# Minibinder design review: the strand face of the tail terminator

The binder covered a face of the tail terminator built from β-strands and bordered by loops. Valine, alanine and isoleucine side chains formed a nonpolar patch on the strands, with arginines and acidic residues around it. The 63-residue minibinder laid helix 1 across this patch and set helix 3 along one edge.

Target sequence: MTTKREQILNQIATTLAPTAGINGRIYRSRVSALARAESPAMVVEPVRDDVEQNTSLPTLDWSLTVRVAVIVRSLVPDQAADAIVEDMHSRLMTDLTAGGYAIDVQPDTVNFELVEADQPAGVISCSYIVRYRTAVGDLTTS

Starting binder sequence: SPSRERDENLVIEVLFVLASPDRDSERVARRARDLIAQIESDEMRRAVERALERYLRRAAARQ

Structure prediction before any mutation:
């Protein structure tokens, strides 16, 4: 049995696996081991999962913040990542329930971090809020 | 070289930490500083220190 959170993350990674421009380099969490030799790459990871107890039902309402980060090595990293971000976003928005595990998937923020060292690089983090529900006593069902 | 590649990977990891949507800017900065301390190249360390400084200015402006 896996939690709904894990099912959502797996579904998102599956949906994003064919994203153009990353040559199949999509990972669940951990950047350092995966980015050292190859870019562009994509990382899918949970950031936080906020919970409220539903007063009308014996359920928990969750707001999962998922980061989808695009890692590039380029003189203009945000420009180099742009087509990857476009394709990633389009794919993610075609599955608004994350395979039926979620109530919805909504874009949140985009953060840019760039470095101008002798090998310039950037990380473009696109966060999404995934709302889902579980039973109070069981993270695997609602 | 292995040392240079290791430092380049640490640079990416710092950027990954700084790009986090985590709202706790002190936690983000602490994690970034721990990674920066492991970078041996002065040039790369200074570059990510500038990135951390920019992050902290943005975080302060959100208060």
């Amino acid at each position: 049995m896996t939690t709904k959170r894990e099912q959502i993350l797996n579904q998102i990674a599956t949906t994003l696996a064919p994203t153009a421009g990353i040559n199949g380099r999509i990972y669940r969490s951990r950047v350092s081991a995966l980015a050292r030799a190859e870019s562009p790459a994509m990382v899918v990871e949970p950031v936080r999962d906020d919970v409220e107890q539903n007063t009308s039902l014996p359920t928990l309402d969750w707001s999962l913040t998922v980061r989808v980060a695009v890692i590039v090595r380029s003189l203009v990293p945000d420009q180099a990542a742009d087509a990857i971000v476009e394709d990633m976003h389009s794919r993610l928005m075609t599955d608004l329930t994350a395979g039926g595990y979620a109530i919805d998937v909504q874009p949140d923020t985009v953060n840019f971090e760039l470095v101008e060292a002798d090998q310039p690089a950037g990380v473009i983090s696109c966060s999404y809020i995934v709302r889902y529900r579980t039973a109070v006593g069981d993270l695997t069902t609602s | 070289s292995p040392s240079r590649e290791r430092d380049e990977n640490l640079v990416i990891e710092v950027l990954f930490v700084l790009a986090s949507p985590d709202r706790d800017s002190e936690r983000v900065a602490r994690r970034a500083r721990d990674l920066i301390a492991q970078i041996e190249s002065d040039e790369m360390r200074r570059a990510v220190e500038r990135a951390l400084e920019r992050y902290l200015r943005r975080a302060a402006a959100r208060q």

Every structure and binding outcome here was predicted, and none was measured. A script chose the changes, and each trial applied them to the best design so far and was compared with that design.

## Helix 1 and the nonpolar patch

In trial 1, introducing I12F/S20D into the binder sharply lowered its predicted affinity. Binder I12 had rested against target I71 and R73, while S20, in the loop after helix 1, had grazed target R67 and N111. The variant could not be placed reliably on the target. The ring may have been too bulky for the site, but its effect could not be separated from that of the new aspartate.

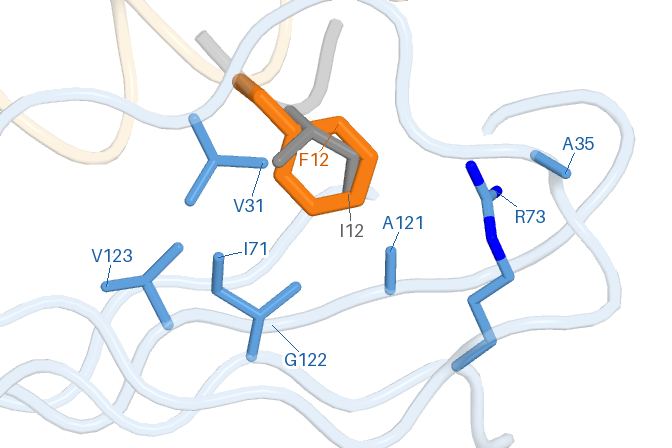
I12F, with the old side chain in gray, the new one in orange, and target residues including I71, R73 and A121 in blue. In every panel, a dashed line is a polar contact in that particular model; some don't hold up in repeat predictions, and the text doesn't count them.

With I12V/L18H, in trial 2, the binder was predicted to grip the target far worse. Valine, a carbon shorter than isoleucine, only brushed target I71 and R73. Farther along helix 1, H18 kept the leucine's contact with target E113 and added a hydrogen bond to it. Binder N9 gained a hydrogen bond to target R73, and binder E8 lost one to target Q119. The new polar contacts apparently did not offset the looser packing.

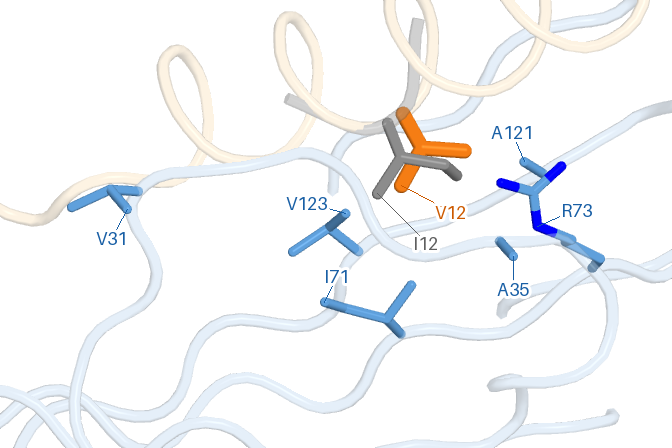
I12V beside target I71, R73, A121 and V123.

When L15Q/P21L was applied in trial 3, predicted binding went down steeply. Binder L15 had lain against target E113, L114, V115, A121, G122 and V123, and the binder's loop residue P21 against target V47, R67 and S127. No dependable pose emerged. Burying a polar amide could have been costly, as could losing the proline's restraint on the loop.

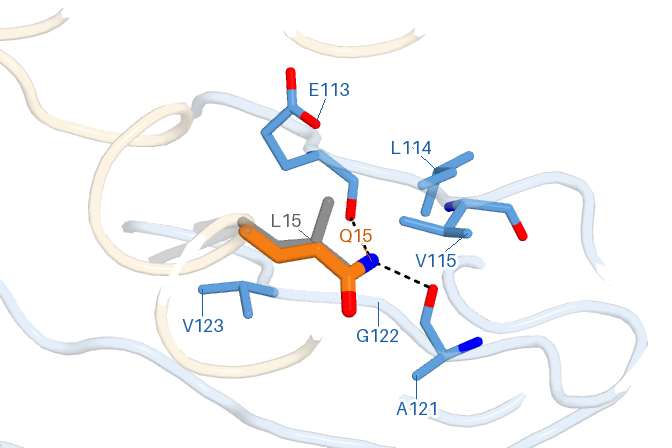
L15Q among target E113, L114, V115, A121, G122 and V123.

For I12A/M44Q, in trial 4, binding was expected to fall. Like valine, alanine at binder position 12 scarcely reached target I71 and R73, again suggesting an underfilled site. On helix 3, M44 had made no lasting target contact, and Q44 only skimmed target D118 and Q119. Binder E8 traded its hydrogen bond to target Q119 for a backbone hydrogen bond with target R73.

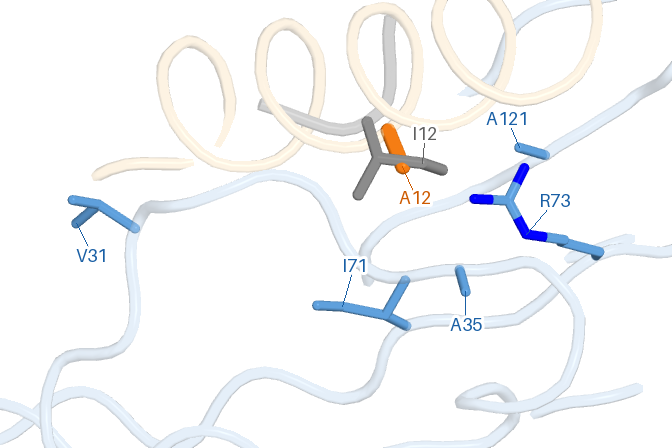
I12A near target V31, A35, I71, R73 and A121.

Once V11A/A19R was engineered into helix 1 in trial 5, the binder was modelled as a much looser partner. Its V11 had only brushed target V115, but A19 had sat against target E113 and V123, with a backbone hydrogen bond to target S125. Such a close approach probably left little room for arginine, although the variant gave no trustworthy pose to confirm this.

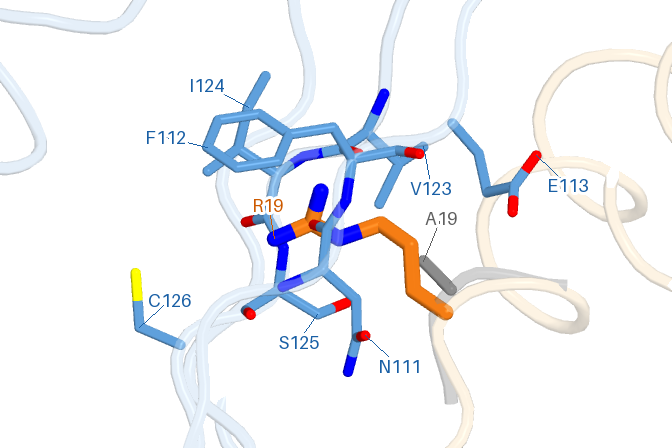
The A19R variant laid onto the earlier design's pose, with target N111, E113, V123 and S125.

## The binder loop and the site around target E45 and R67

Introducing S20T/R23S into the binder's loop in trial 6 left predicted affinity about the same. T20 formed a hydrogen bond to target R67, which serine had hardly touched, while binder F16 lost its packing against target V123. Neither side chain at binder position 23 engaged the target steadily. The gain and loss may have cancelled, and the starting design remained the best design so far.

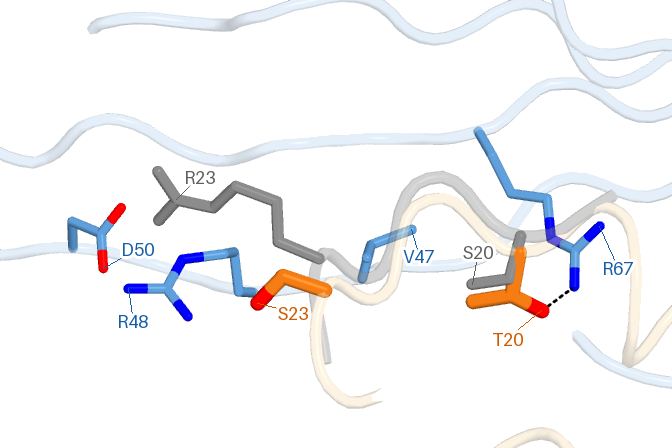
S20T/R23S with target V47, R48, D50 and R67.

With F16L/L18D, in trial 7, the binder's modelled grip weakened. Its F16 had spanned target V31, V43, E45, R67, A69 and V123. Leucine kept the backbone hydrogen bond to target R67 but packed only against target I71 and V123. Binder D18 meanwhile put a negative charge beside target E113. Reduced coverage and charge repulsion were both plausible causes.

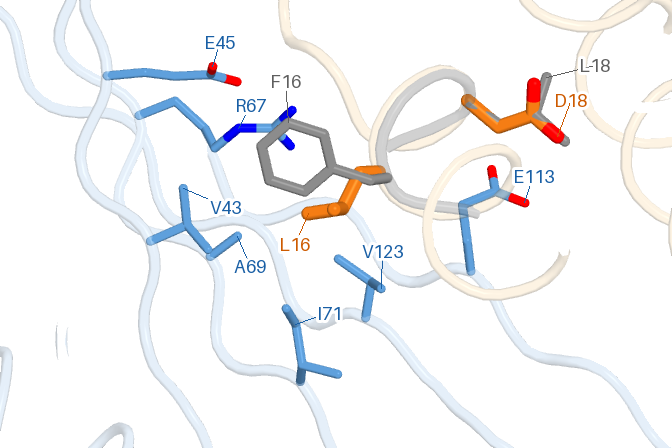
F16L/L18D with target V43, E45, R67, I71, E113 and V123.

Applying F16R/Y55R in trial 8 sent predicted binding down. Binder R16 made a salt bridge with target E45 and a hydrogen bond to the backbone of target R30, but it gave up the ring's packing on target A69 and sat near the like charge of target R67. This mixed-charge site seemed to suit a neutral ring better. On helix 3, R55 touched target E113 as lightly as the tyrosine had, and binder R54 gained a salt bridge with target E116.

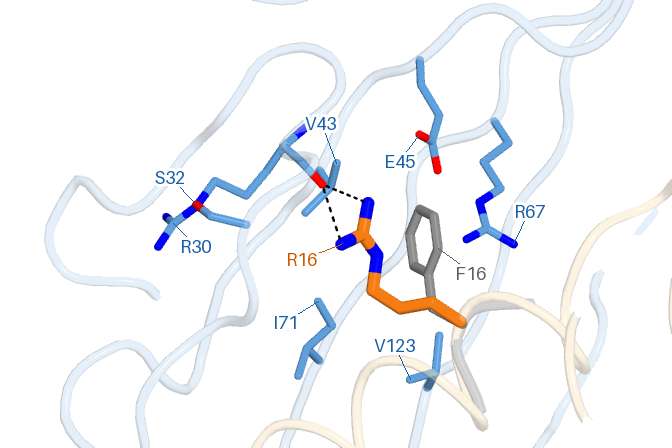
F16R among target R30, V43, E45, R67, I71 and V123.

## Both helices along the strand carrying target E113

For A19L/E43K, in trial 9, binding was expected to fall a long way. Binder E43, on helix 3, had been close to target D118, so lysine offered a better charge match, but the complex could not be modelled with confidence. As in trial 5, a larger side chain replaced the alanine nestled against target E113 and V123, which made crowding a reasonable suspect.

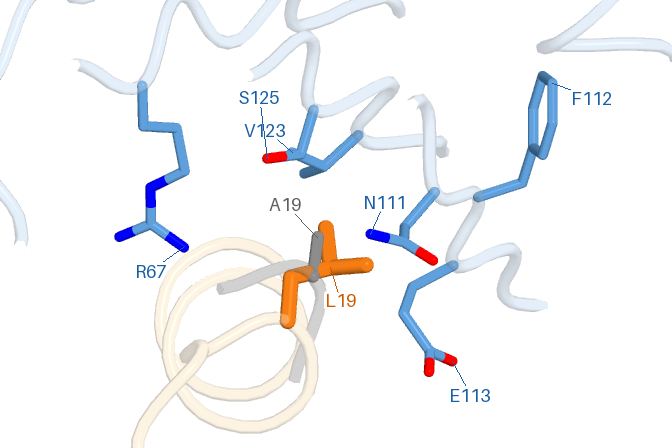
A19L facing target N111, F112, E113, V123 and S125.

Engineering A51F/R54A into helix 3 in trial 10 made the binder a far looser partner in the prediction. F51 packed against target V115, where alanine had only grazed target E113 and L114. However, A54 lost the arginine's hydrogen bond to the backbone of target L114. Binder I12 also left target I71, and binder L15 left target L114 and G122. The ring may have propped the binder away from the strands, or the missing hydrogen bond may have let it shift.

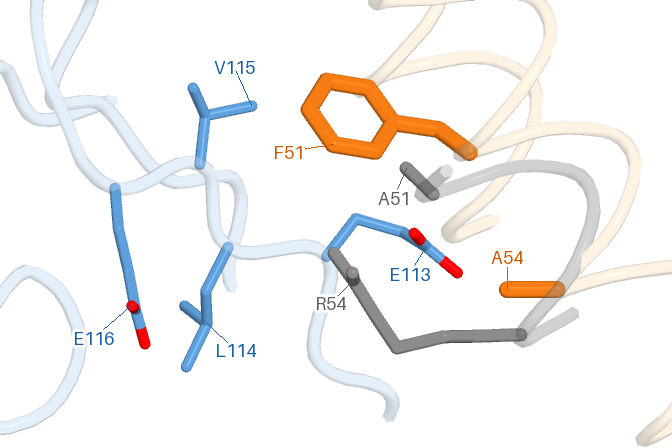
A51F/R54A along target E113, L114, V115 and E116.

Introducing F16D/L18R in trial 11 greatly reduced predicted affinity. Binder R18 could in principle have paired with target E113, but no reliable pose was found. Aspartate at binder position 16 removed the broad aromatic contact and would have brought an acid near target E45, a likely but unconfirmed source of the loss.

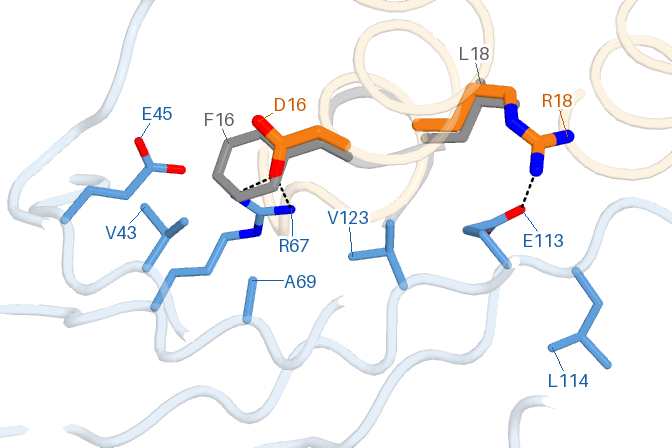
F16D/L18R with target V43, E45, R67, A69 and E113.

## The acidic rim at target D118 and E113

With R4E/M44K, in trial 12, the binder was predicted to grip the target better. R4, early in helix 1, had formed a salt bridge with target D118, and E4 placed a like charge there instead. K44 took over the bridge from helix 3, where methionine had found no steady partner. Binder I12 also lost its packing on target R73. Position 44 may have been the better place from which to reach the aspartate, though neither change was tested alone. Both were carried forward.

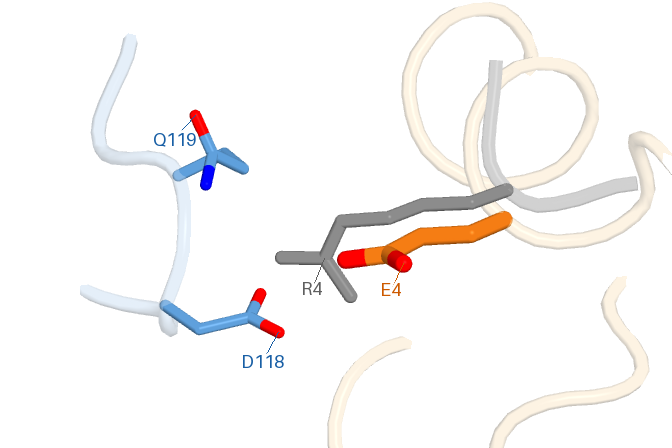
R4E beside target D118 and Q119.

When L18M/R23F was applied to this new design in trial 13, computed binding went down. Binder M18 lay against target E113 just as leucine had, and F23, like the arginine before it, made no sustained target contact. The contacts did not explain the decline.

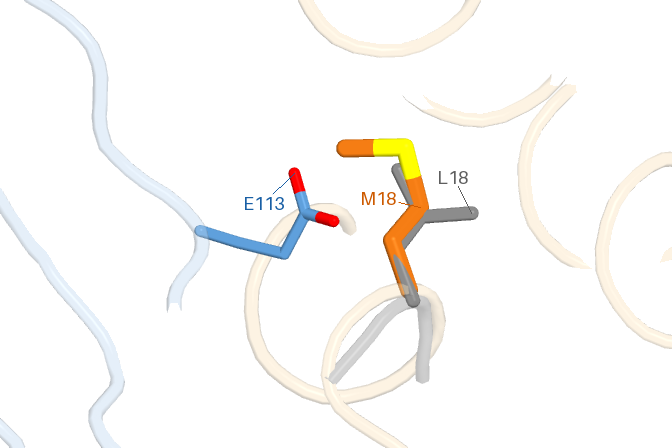
L18M next to target E113.

## The middle of helix 1 and the loop at target R30

For L15A/F16Y, in trial 14, binding was expected to rise. Binder Y16 retained ring packing on target V43, E45, R67 and A69 and added a hydrogen bond to target E45, a natural partner for its hydroxyl. Binder A15 kept only target A121 from the leucine's broad footprint, but binder V48 now met target V115 and binder I12 regained target R73. The smaller residue may have let the helices settle differently. The gain belonged to the pair, and both changes joined the best design so far.

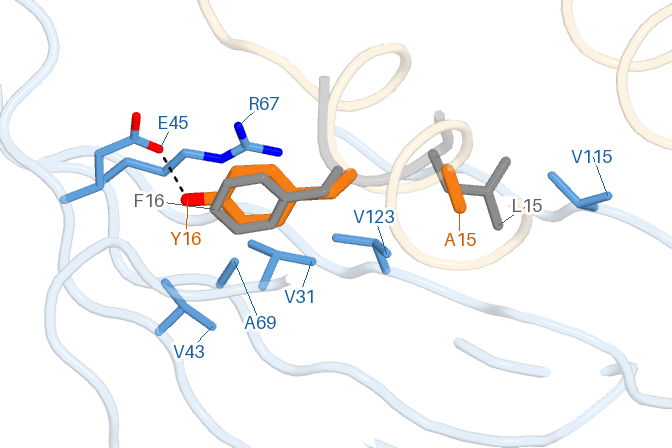
L15A/F16Y with target V43, E45, R67, A69, V115 and V123.

With A15G/S20G engineered into it in trial 15, the binder became a looser predicted partner. G15 lost the methyl group that had met target A121, while G20, like serine, made only glancing contacts. Binder P21 came away from target R67 and S127, and new contacts elsewhere, including a salt bridge from binder E8 to target R73, did not make up the difference. The glycines may also have made the helix and loop too flexible.

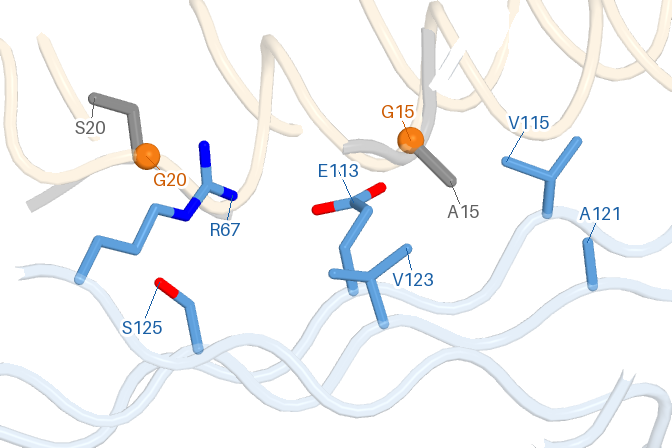
A15G/S20G near target R67, V115, A121, V123 and S125.

Introducing E13D/V48G in trial 16 raised predicted affinity. Binder E13 had leaned on target V31 and S32, whereas the shorter D13 formed a salt bridge with target R30, to which binder N9 now hydrogen-bonded as well. On helix 3, G48 gave up most of the valine's contact with target V115, and on helix 1, V11 gained packing on target A117. The polar network around target R30 was a plausible source of the gain, although the glycine's part was not isolated. Both changes were kept.

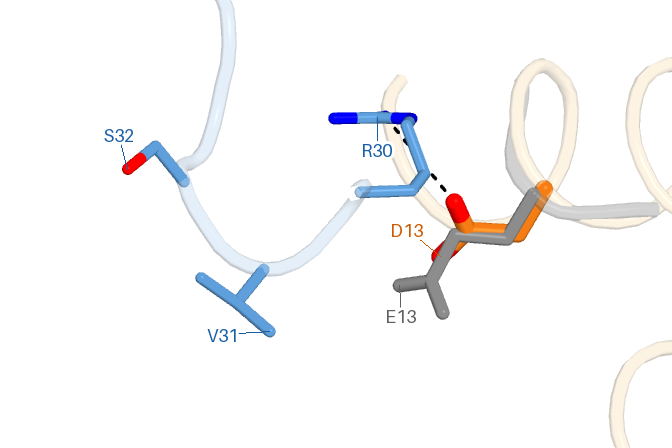
E13D beside target R30, V31 and S32.

## Binder position 18 and the helix 3 edge

With L18K/E43R, in trial 17, the modelled grip was far worse. Binder K18 made a salt bridge with target E113, and binder R43 turned a like-charge contact with target D118 into another. However, binder N9 lost its hydrogen bonds to target R30, binder E4 lost the salt bridge it had by then formed with target R36, and binder R27 approached target R48. Better local charge pairing seemed to come at the expense of contacts elsewhere.

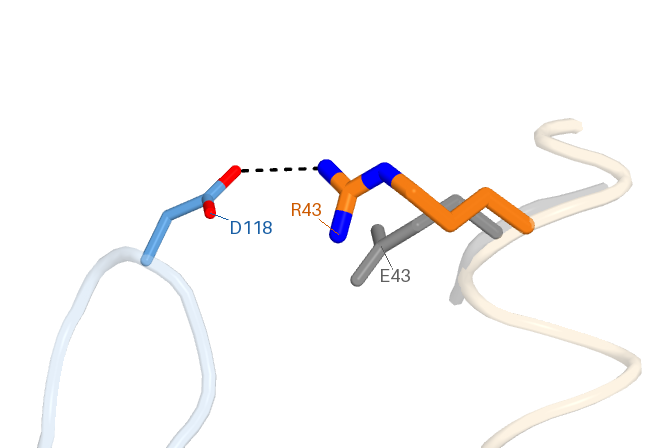
E43R and target D118, with the old binder laid onto the new pose.

When L18F/A51V was applied in trial 18, predicted binding dropped sharply. Binder F18 still rested on target E113, but V51 only brushed target V115, against which the smaller alanine had packed. Binder N9 again lost its hydrogen bonds to target R30, and binder V11 left target A117. Added bulk at either position may have shifted the binder.

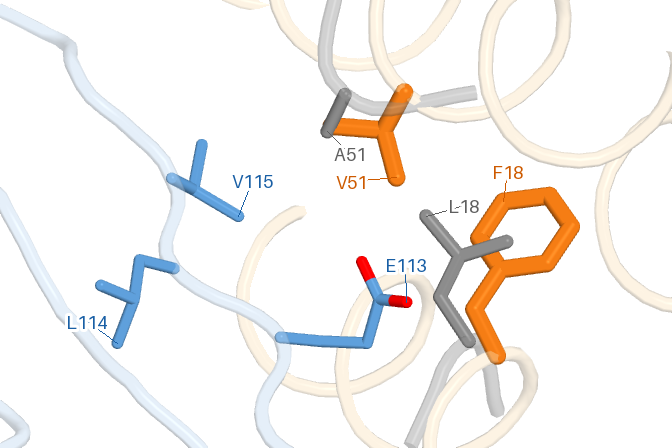
L18F/A51V along target E113, L114 and V115.

For I12L/A19I, in trial 19, binding was expected to fall steeply. Binder I12 had been fitted against target R30, I71 and A121, and binder A19 against target E113 and V123. As with the other enlargements of position 19, no convincing pose resulted. That pointed again to crowding, although leucine's different branching at position 12 could have contributed.

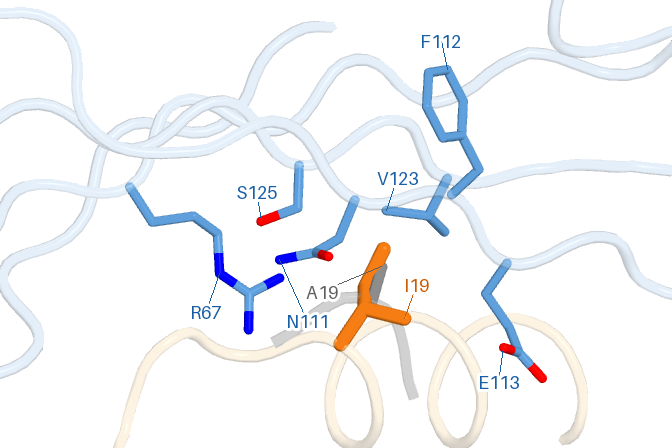
A19I facing target R67, N111, E113, V123 and S125.

## The whole interface

The best design overall came from trial 16 and carried R4E/E13D/L15A/F16Y/M44K/V48G. It was predicted to bind far better than the starting design, and its interface was modelled with confidence.

Final binder sequence: SPSEERDENLVIDVAYVLASPDRDSERVARRARDLIAQIESDEKRRAGERALERYLRRAAARQ

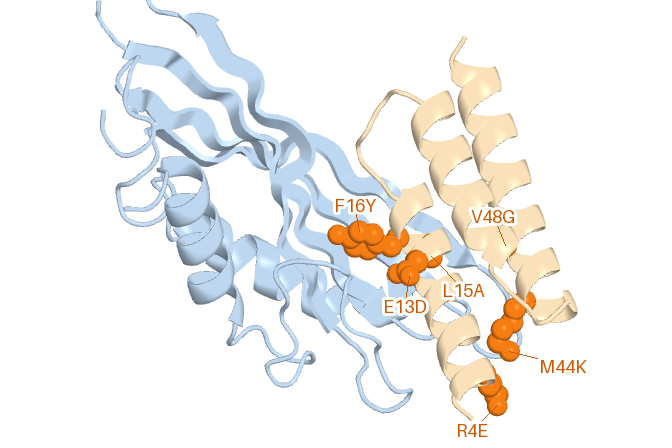
The final complex, with the target in pale blue, the binder in pale orange and the side chains that differ from the start as orange spheres.

The predictions favored a closely fitted helix 1, with isoleucine at binder position 12 against target I71, alanines at 15 and 19 over target A121 and V123, and tyrosine at 16 covering the strands while hydrogen-bonding to target E45. Leucine at 18 and proline at 21 completed this surface. Around it, the favored design paired binder N9 and D13 with target R30, and binder E4 and E8 with target R36. Helix 3 supplied positive charge to the acidic edge: binder K44 to target D118, binder R50 and R54 to target E116, and binder R58 to target E113.

The predictions disfavored variants with larger residues at binder positions 19 or 51, glutamine or glycine at 15, a nonaromatic residue at 16, a basic residue at 43, or any tested replacement of I12 or L18. Because all changes came in pairs, these preferences remained inferences. An added salt bridge or hydrogen bond was often not enough when packing or polar contacts elsewhere gave way.